The target is a DUF5071 domain-containing protein from Bacteroidota.

Target sequence: MQPQLPKHKGDLEAIADLKNYSYEQVKPIVPELLTWLQDLNWPVAGPIALYLQSIAKHITDDIIAILRGQDEVWKYWLVLVFGTNATAPIDPKLLAEFKRIATQPTKAEIAEETQELALEVIKKTKT

Starting nanobody, numbered sequentially along the chain: QVQLQESGGGLVQPGGSLRLSCAASGTISNFSYMGWYRQAPGKERELVASIFWDESTFYAESVEGRFTISRDNVKNTLYLQMNSLKPEDTAMYYCRDYVSRSWGQGTQVTVSS

Here is the predicted structure of the unmutated complex.
């Protein structure tokens, strides 16, 4: 069976089995799966976020690329999902990016409240 | 879009217990990440506890083992059970829904000897 992408924001049926796939099975569609995290108010975003957390160590570079990009709302959601509510130890490269946001935020990162989330990541992670 | 209202604060002796509630109303998504924050006078607001939509939880080290966060998805209510309260727990407690980015108005907890 092949993993499917949602056809729209509410397409829960398309992703009902997503949690059963390995990273190797979803690898080609990871960038597209991450686009569904641009607004966590979307019905499909929660289940997709939960799945992507389970493979976070494999997709660190994909996450960092978005954190360094221009979509400030998307950055907020990724810090929330992969930082503040991370379910496993955070990759050192990703943690360094969260630390940069926490201590040297851009004006946009402050305005979007992304710095506030990154500060929570620092408090959550010991040393 | 989402409105949050805290309740359950009050005055309590050290070692006592309180249970805070946060009622959520308005457009509530299938997904929520909620938390409790507190702010003591002259201090920065700090995260106390959070709960994710898969029911996983996080606790600040200062409250771990004493506080329990929980949620009733039927009532759309977030709870904070606070046991073994200390004077250091005195603060205004705020509820937050990260998805809607809403804050509650706060409820005061005062622990005094």
């Amino acid at each position: 069976m092949q993993p499917q992408l949602p056809k729209h924001k509410g397409d829960l049926e398309a992703i009902a089995d997503l949690k059963n796939y390995s990273y190797e099975q979803v690898k080609p569609i990871v960038p597209e799966l991450l686009t569904w995290l641009q607004d966590l108010n979307w019905p499909v975003a929660g289940p997709i976020a939960l799945y992507l957390q389970s493979i976070a160590k494999h997709i660190t570079d994909d996450i960092i690329a978005i954190l360094r990009g221009q979509d400030e709302v998307w950055k907020y959601w990724l810090v929330l999902v992969f930082g503040t509510n991370a379910t496993a130890p955070i990759d050192p490269k990703l943690l360094a990016e969260f630390k940069r946001i926490a201590t040297q935020p851009t004006k946009a990162e402050i305005a979007e409240e992304t710095q506030e989330l990154a500060l929570e990541v620092i408090k959550k992670t010991k040393t | 879009q989402v409105q949050l209202q805290e309740s359950g604060g009050g005055l309590v002796q050290p070692g006592g217990s309180l249970r805070l509630s946060c009622a959520a109303s308005g457009t509530i998504s299938n997904f929520s990440y909620m938390g409790w924050y507190r702010q003591a006078p002259g201090k920065e607001r700090e995260l106390v506890a959070s709960i994710f939509w898969d029911e996983s939880t996080f606790y600040a080290e200062s409250v771990e083992g004493r506080f329990t966060i929980s949620r009733d998805n039927v009532k759309n209510t977030l709870y904070l059970q606070m046991n073994s309260l200390k004077p250091e727990d005195t603060a205004m407690y705020y509820c937050r829904d990260y998805v809607s980015r809403s804050w509650g108005q706060g409820t005061q907890v005062t622990v005094s000897s």

Every structure here is computed, and every binding outcome is a prediction drawn from those structures, not a measurement.

The first mutant combines Y33N, F58Y and Y98R, and its predicted binding outlook is strongly positive. The starting nanobody has no reliably modelled position on the target. Now its Asn33 (CDR1) rests on target Leu80 and hydrogen-bonds to Asn85, while its Tyr58 (CDR2) lies against target Lys123. In CDR3, Arg98 forms a salt bridge with target Glu120, packs on Leu117 and makes a backbone hydrogen bond to Tyr76. The charge pairing plausibly helps anchor the binder, though no swap can be credited individually. All three carry forward, making this mutant the incumbent.

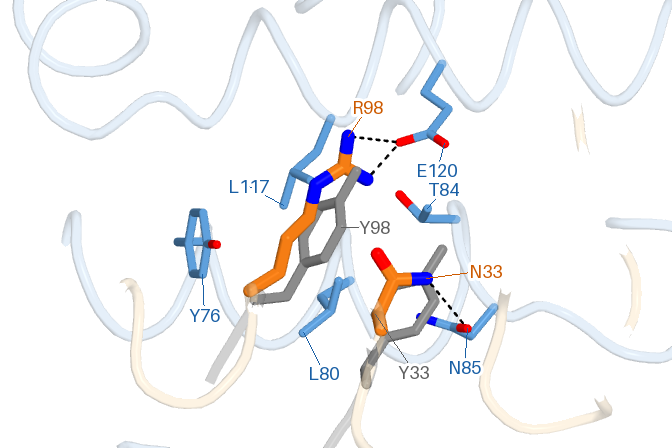
Y98R and Y33N with target Tyr76, Leu80, Asn85 and Glu120; in close-ups, old side chains are gray, new ones orange and target residues blue. The close-ups each come from a single predicted structure, whose polar contacts are dashed; a bond that most other predictions lack is treated as absent in the text.

Our read on F31S is a predicted loss in affinity. The binder's Phe31, in CDR1, covers Gly46 and Leu50 on a target helix, whereas serine only grazes Gly46 and Asn85. Giving up that nonpolar contact with nothing firm in return is the likely cost, and the incumbent stays.

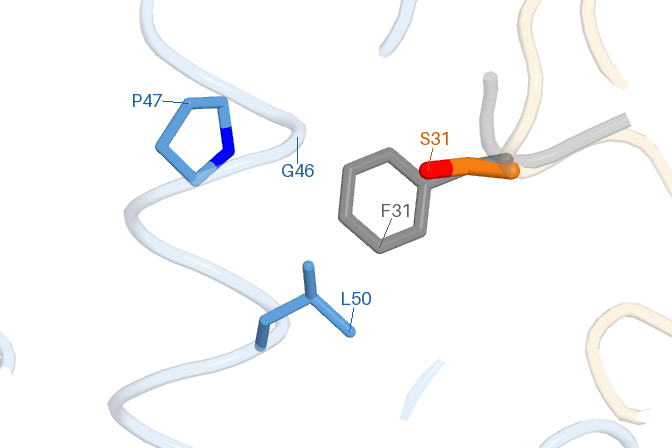
F31S beside target Gly46, Pro47 and Leu50.

The F52Y/R101F mutant is predicted to bind more weakly than the incumbent. In CDR2, Tyr52 keeps the phenylalanine's contact with target Lys124, adds Thr84 and hydrogen-bonds to Glu120 instead of packing on it, while binder Ser50 loses its own bond to Glu120. In CDR3, Phe101 still lies on target Tyr76 and Trp77 but lacks the arginine's salt bridge and hydrogen bond to Glu112. That loss is a reasonable suspect, although the swaps are confounded. Neither is kept.

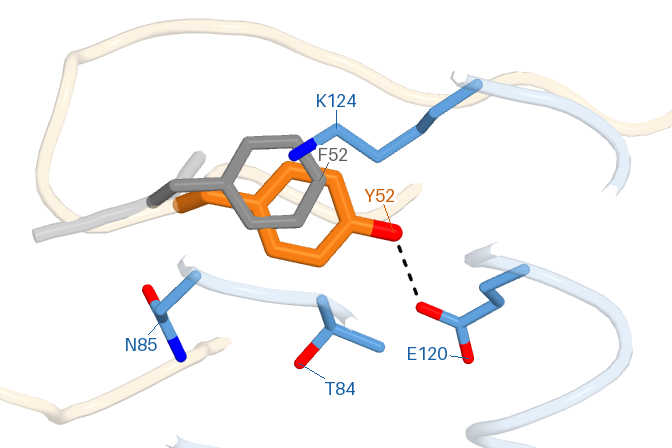
F52Y near target Thr84, Glu120 and Lys124.

With F52N and R101E, affinity is expected to fall sharply, so both are discarded. The binder no longer settles into a dependable pose. Asparagine removes the ring that lay on target Glu120 and Lys124, and glutamate puts a negative charge where arginine paired with target Glu112. Repulsion is plausible, but there are no new contacts to check it against.

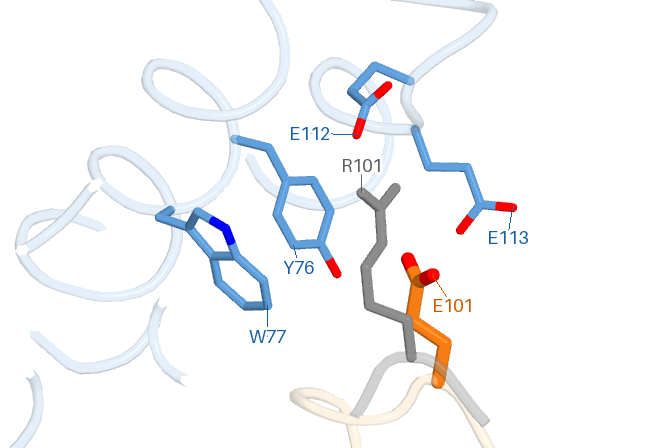
R101E with target Tyr76, Trp77, Glu112 and Glu113.

The bottom line on the CDR3 swaps R96K, V99T and S100D is poorer predicted binding. Lys96 preserves the salt bridge to target Glu113, and Asp100, like serine, hardly reaches target Asn41. Thr99 retains target Leu40 but loses the valine's packing on Trp77 and backbone hydrogen bond to Asn41, and binder Arg98 slips off target Leu117. A hydroxyl in place of a methyl may suit this hydrophobic spot poorly, though the swap is not isolated. The incumbent is unchanged.

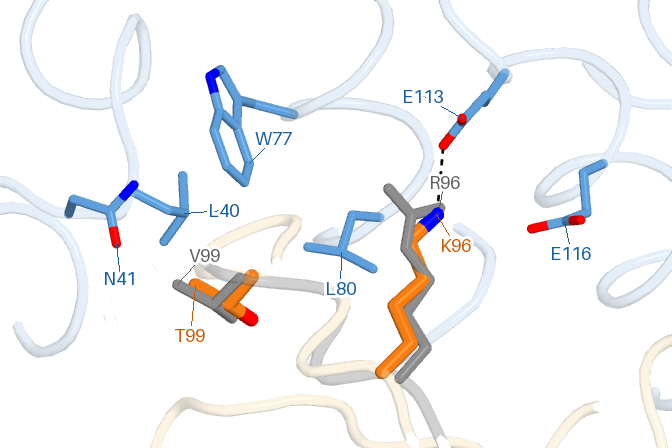
V99T and R96K near target Leu40, Asn41, Trp77 and Glu113.

For R101L alone, the computed binding outlook is negative. Leucine packs on target Tyr76 and Trp77 as arginine does, but cannot form the salt bridge to Glu112 or the hydrogen bond to its backbone. This suggests that arginine's charged tip matters as well as its hydrocarbon stem. Arg101 stays.

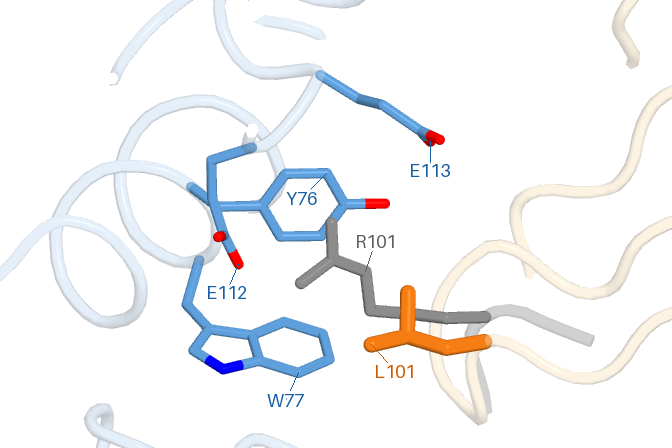
R101L beside target Tyr76, Trp77 and Glu112.

We read N30M as a gain in predicted affinity. Asn30, in CDR1, has no persistent contact with the target, whereas methionine reaches target Leu50. Binder Trp53 also comes to rest on target Thr87. A flexible nonpolar side chain seems a good match for the leucine, turning an idle position into a useful one. This mutant becomes the incumbent.

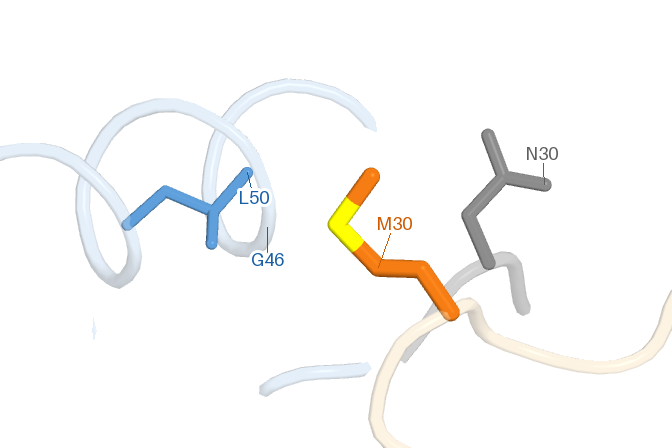
N30M next to target Gly46 and Leu50.

The R101W mutant is expected to bind less tightly than the new incumbent. Tryptophan adds target Val73 to the packing on Tyr76 and Trp77. Elsewhere, binder Asn33 gains contacts with target Leu80 and Thr84, and binder Tyr59 makes a backbone hydrogen bond to target Lys123. Both links to target Glu112 disappear, however, and the extra contacts apparently cannot replace them. The swap is dropped.

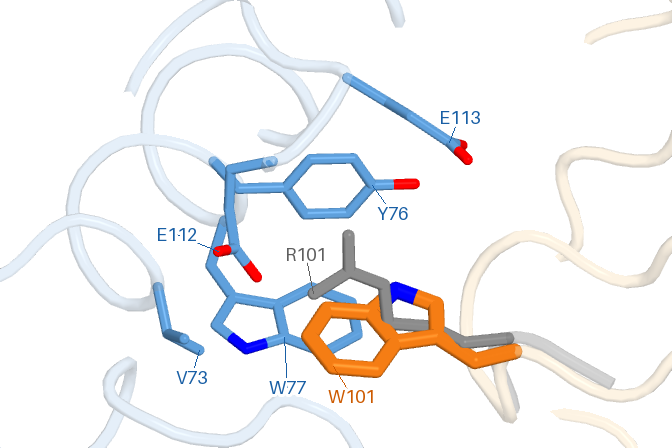
R101W among target Val73, Tyr76, Trp77 and Glu112.

Given F31L, S56N and Y59W, affinity is predicted to decrease. In the incumbent, Phe31 now spreads over target Leu40, Gly46, Ala49, Leu50, Gln53, Leu80, Val81 and Asn85, with a backbone hydrogen bond to Asn85. Leucine holds only Leu40, Gly46 and Leu50. In CDR2, Asn56 loses the serine's faint touch on target Lys124, while Trp59 gains a backbone hydrogen bond to Lys123. The reduced contact at position 31 may be responsible, but the swaps cannot be separated, and none is retained.

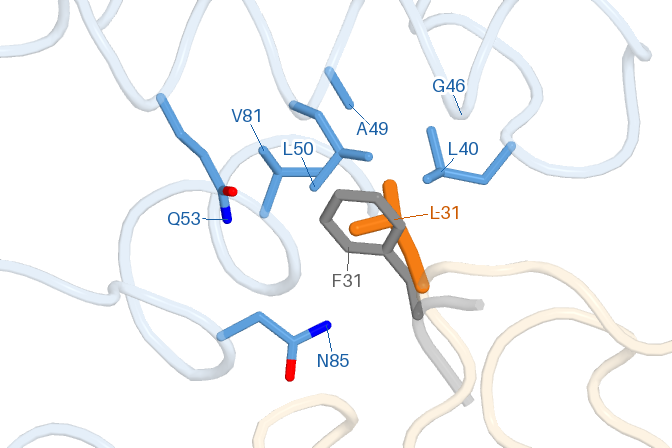
F31L with target Leu40, Gly46, Leu50 and Asn85.

For D54H, R96Q and R98K, the verdict is much poorer predicted binding. His54, in CDR2, exchanges the aspartate's salt bridge to target Lys124 for packing on Thr87. Gln96 gives up the salt bridge to target Glu113 and scarcely touches it. Lys98 reproduces the arginine's contacts with target Tyr76, Leu117 and Glu120. The broken charge pairs are therefore the most evident explanation, and the incumbent stands.

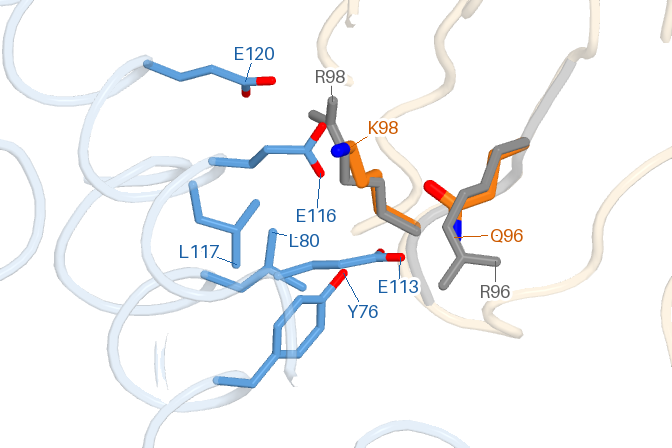
R98K and R96Q near target Tyr76, Glu113, Leu117 and Glu120.

The predicted outlook for F52S with V99N is strongly negative. Ser52 contacts target Asn85 but abandons Thr84, Glu120 and Lys124, which the phenylalanine covered. Asn99 keeps the backbone hydrogen bond to target Asn41 without packing on Leu40 or Trp77. Some contacts form elsewhere, but binder Phe31 loses its bond to target Asn85, Trp53 leaves target Thr87 and Arg98 leaves target Leu117. Stripping nonpolar surface from both positions probably outweighs the gains, and neither swap survives.

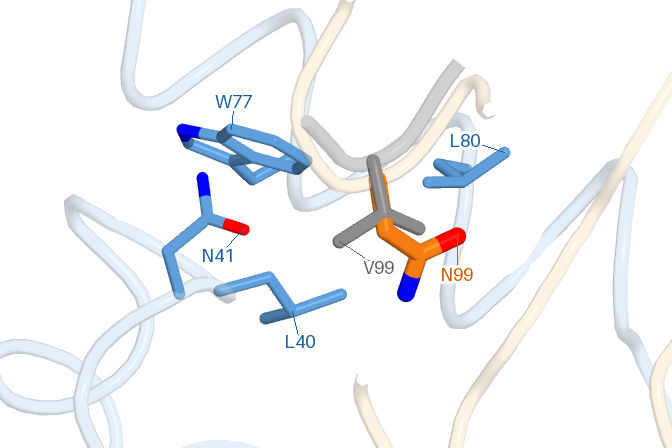
V99N beside target Leu40, Asn41 and Trp77.

Our read on S50T, R98Y and V99Y is a large loss in modelled affinity. Thr50, in CDR2, hydrogen-bonds to target Glu120, which serine only brushed. Tyr98 keeps target Tyr76 and Leu117 but merely packs on Glu120, with no salt bridge. Tyr99 still contacts target Leu40 and Trp77 and hydrogen-bonds to the backbone of Leu40 and Asn41, while binder Arg101 is drawn off Trp77. Lost charge and added bulk in CDR3 could both contribute. The incumbent remains.

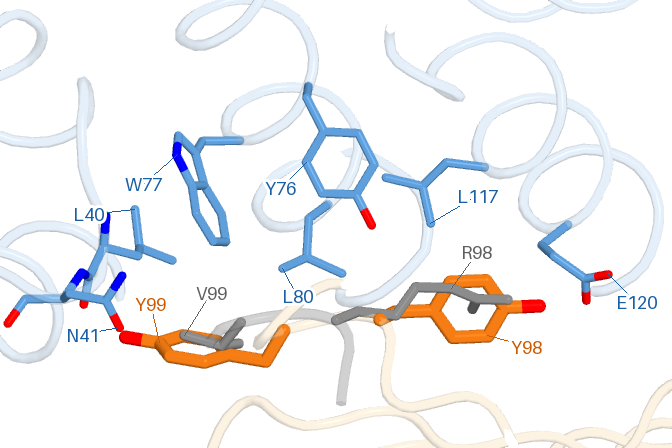
R98Y and V99Y with target Leu40, Asn41, Trp77, Leu117 and Glu120.

The V99L mutant is predicted to bind far more weakly than the incumbent. Like valine, leucine packs on target Leu40 and Trp77 and makes the backbone hydrogen bond to Asn41. Binder Asn33 gains target Leu80, and binder Phe31 loses its bond to target Asn85. These contacts do not explain so large a drop, though the site may have little room for a longer side chain. Val99 is kept.

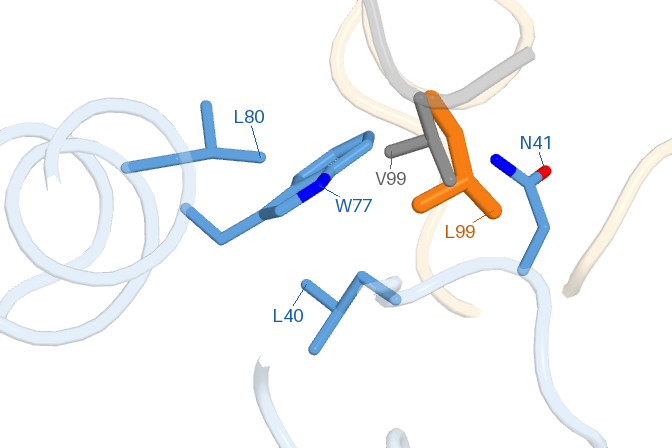
V99L against target Leu40, Asn41 and Trp77.

With F31M, affinity is expected to decline. Methionine keeps target Leu40, Ala49, Leu50, Val81 and Asn85, including the backbone hydrogen bond, but releases Gly46, Gln53 and Leu80. New hydrogen bonds from binder Asn33 to target Thr84 and from binder Trp53 to target Asn85 do not appear to compensate. In this setting the flexible chain may fit less well than the ring, and the swap is set aside.

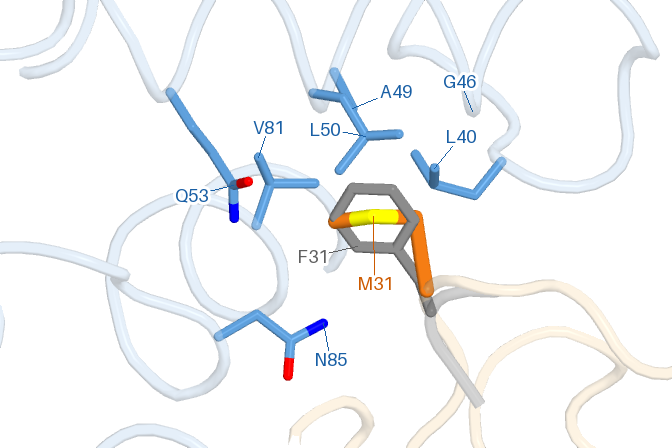
F31M among target Leu40, Ala49, Leu50, Val81 and Asn85.

The bottom line on W53Q is improved predicted binding. The CDR2 tryptophan packs on target Leu50, Asn85 and Thr87, while glutamine only skims Asn85, so the local contacts do not explain the gain. Around it, binder Met30 reaches target Pro47, Asn33 settles on target Leu80, and Ser32 takes over from Phe31 in making a backbone hydrogen bond to target Asn85, although Arg98 loses target Leu117. Removing the bulky ring may let CDR1 seat better. This mutant is the new incumbent.

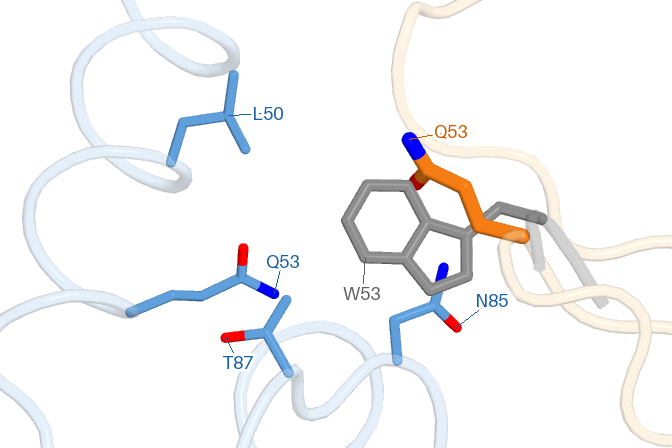
W53Q near target Leu50, Gln53, Asn85 and Thr87.

For F52Y by itself, the predicted binding outlook is about neutral. Both rings pack on target Thr84 and Lys124. Tyrosine replaces packing on target Glu120 with a hydrogen bond, and binder Arg98 regains target Leu117. The new bond may do little more than repay the cost of taking water away from the hydroxyl and carboxylate. The incumbent keeps Phe52.

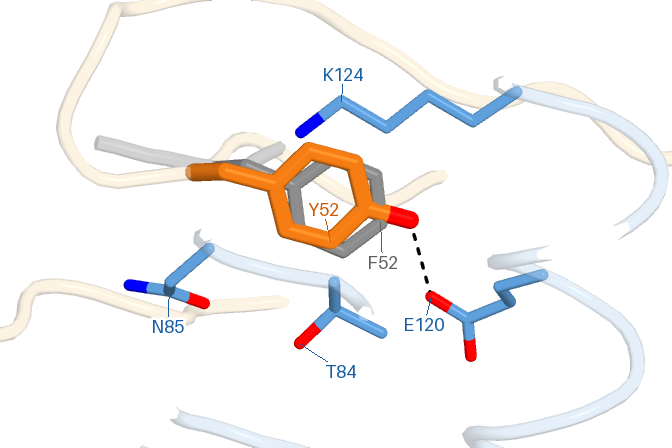
F52Y with target Thr84, Asn85, Glu120 and Lys124.

We read S32N, S50K and R96K as a steep loss in computed affinity. Asn32, in CDR1, loses the serine's backbone hydrogen bond to target Asn85. Lys50 turns a hydrogen bond with target Glu120 into a salt bridge, Lys96 maintains the pairing with target Glu113, and binder Arg101 joins it there. However, binder Asn33 loses its bond to target Thr84, and framework residues Tyr37 and Leu47 lift off target Glu116. The long lysine at position 50 may crowd this region despite its complementary charge. None of the swaps is adopted.

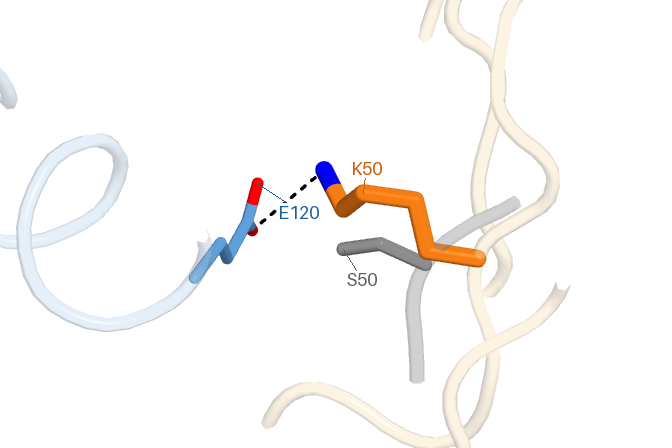
S50K beside target Glu120.

The S50Y/F52Q/S56I mutant is expected to show weaker binding than the incumbent. Tyr50 loses the serine's hydrogen bond to target Glu120 and makes only glancing contact. Gln52 bonds to the backbone of target Thr84 but forfeits the ring's packing, and Ile56 leans on target Lys124 where serine hydrogen-bonded to it. Binder Ser32 and Asn33 also lose hydrogen bonds, to target Asn85 and Thr84 respectively. Together the swaps seem to loosen a polar network, and the incumbent holds.

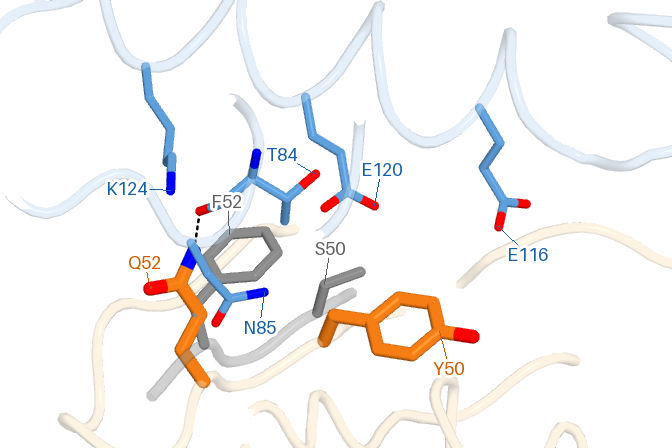
F52Q and S50Y near target Thr84, Glu116, Glu120 and Lys124.

With F31T and F52Y together, affinity is predicted to increase. Thr31 surrenders the phenylalanine's packing on target Leu40, Gly46, Ala49, Leu50 and Gln53, and takes over the backbone hydrogen bond to Asn85 from binder Ser32. Tyr52 keeps target Thr84, Glu120 and Lys124 and adds a hydrogen bond to Glu120. The binder's Gln53 now hydrogen-bonds to the target's Gln53 and Asn85, and binder Asn33 packs on Asn85, while binder Leu47 and Ser56 lose target Glu116 and Lys124 respectively. Since F52Y alone was neutral on the same incumbent, the gain points to F31T or to the pairing, perhaps because threonine lets the loops close around target Asn85. Both swaps are kept.

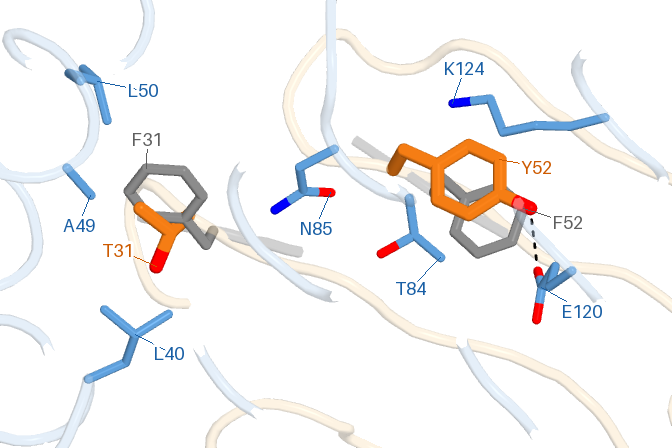
F31T and F52Y with target Leu40, Leu50, Thr84, Asn85, Glu120 and Lys124.

This mutant is the best overall, carrying N30M, F31T, Y33N, F52Y, W53Q, F58Y and Y98R. Its interface is modelled with confidence, and it is predicted to bind far better than the starting nanobody.

Final sequence: QVQLQESGGGLVQPGGSLRLSCAASGTISMTSNMGWYRQAPGKERELVASIYQDESTYYAESVEGRFTISRDNVKNTLYLQMNSLKPEDTAMYYCRDRVSRSWGQGTQVTVSS

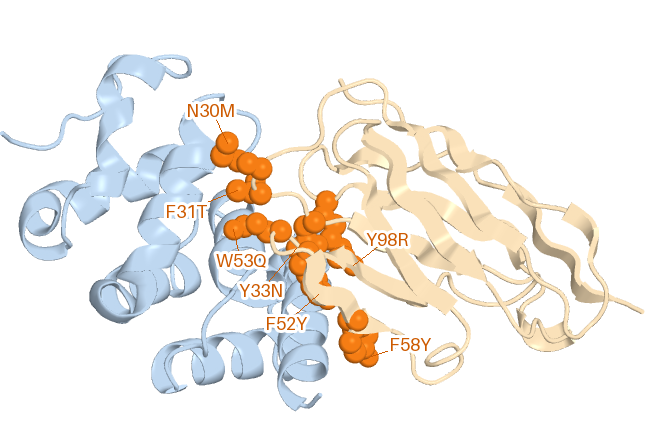
The final complex, with the target pale blue, the binder pale orange and side chains that differ from the start shown as orange spheres.

For this target, the predictions favor positive charge in CDR3, with binder Arg96, Arg98 and Arg101 facing target Glu113, Glu120 and Glu112 respectively. The evidence is clearest at position 101, where hydrophobic replacements keep the packing on target Tyr76 and Trp77 yet lower predicted affinity. Position 99 favors a compact valine against target Leu40. Even leucine fares much worse, and no mutant with a polar or aromatic residue there improves.

In CDR2, the predictions favor an aromatic ring at position 52 across target Thr84, Glu120 and Lys124, with a small serine at 50 bonding to Glu120. Binder Tyr58 on target Lys123 and Lys124, and framework Tyr37 on target Glu116, extend the interface along this helical surface.

Toward CDR1, they favor a nonpolar methionine at position 30 on target Gly46, Pro47 and Leu50, with the binder's polar Thr31, Asn33 and Gln53 gathered around target Asn85. Position 31 seems to depend on its neighbors: serine, leucine and methionine mutants trail phenylalanine when position 53 is tryptophan, while threonine comes out ahead alongside Gln53 and Tyr52. The predictions argue against removing or reversing the CDR3 charges, enlarging position 99, or restoring the tryptophan at 53, and, less directly, against bulk at 50 or losing the ring at 52.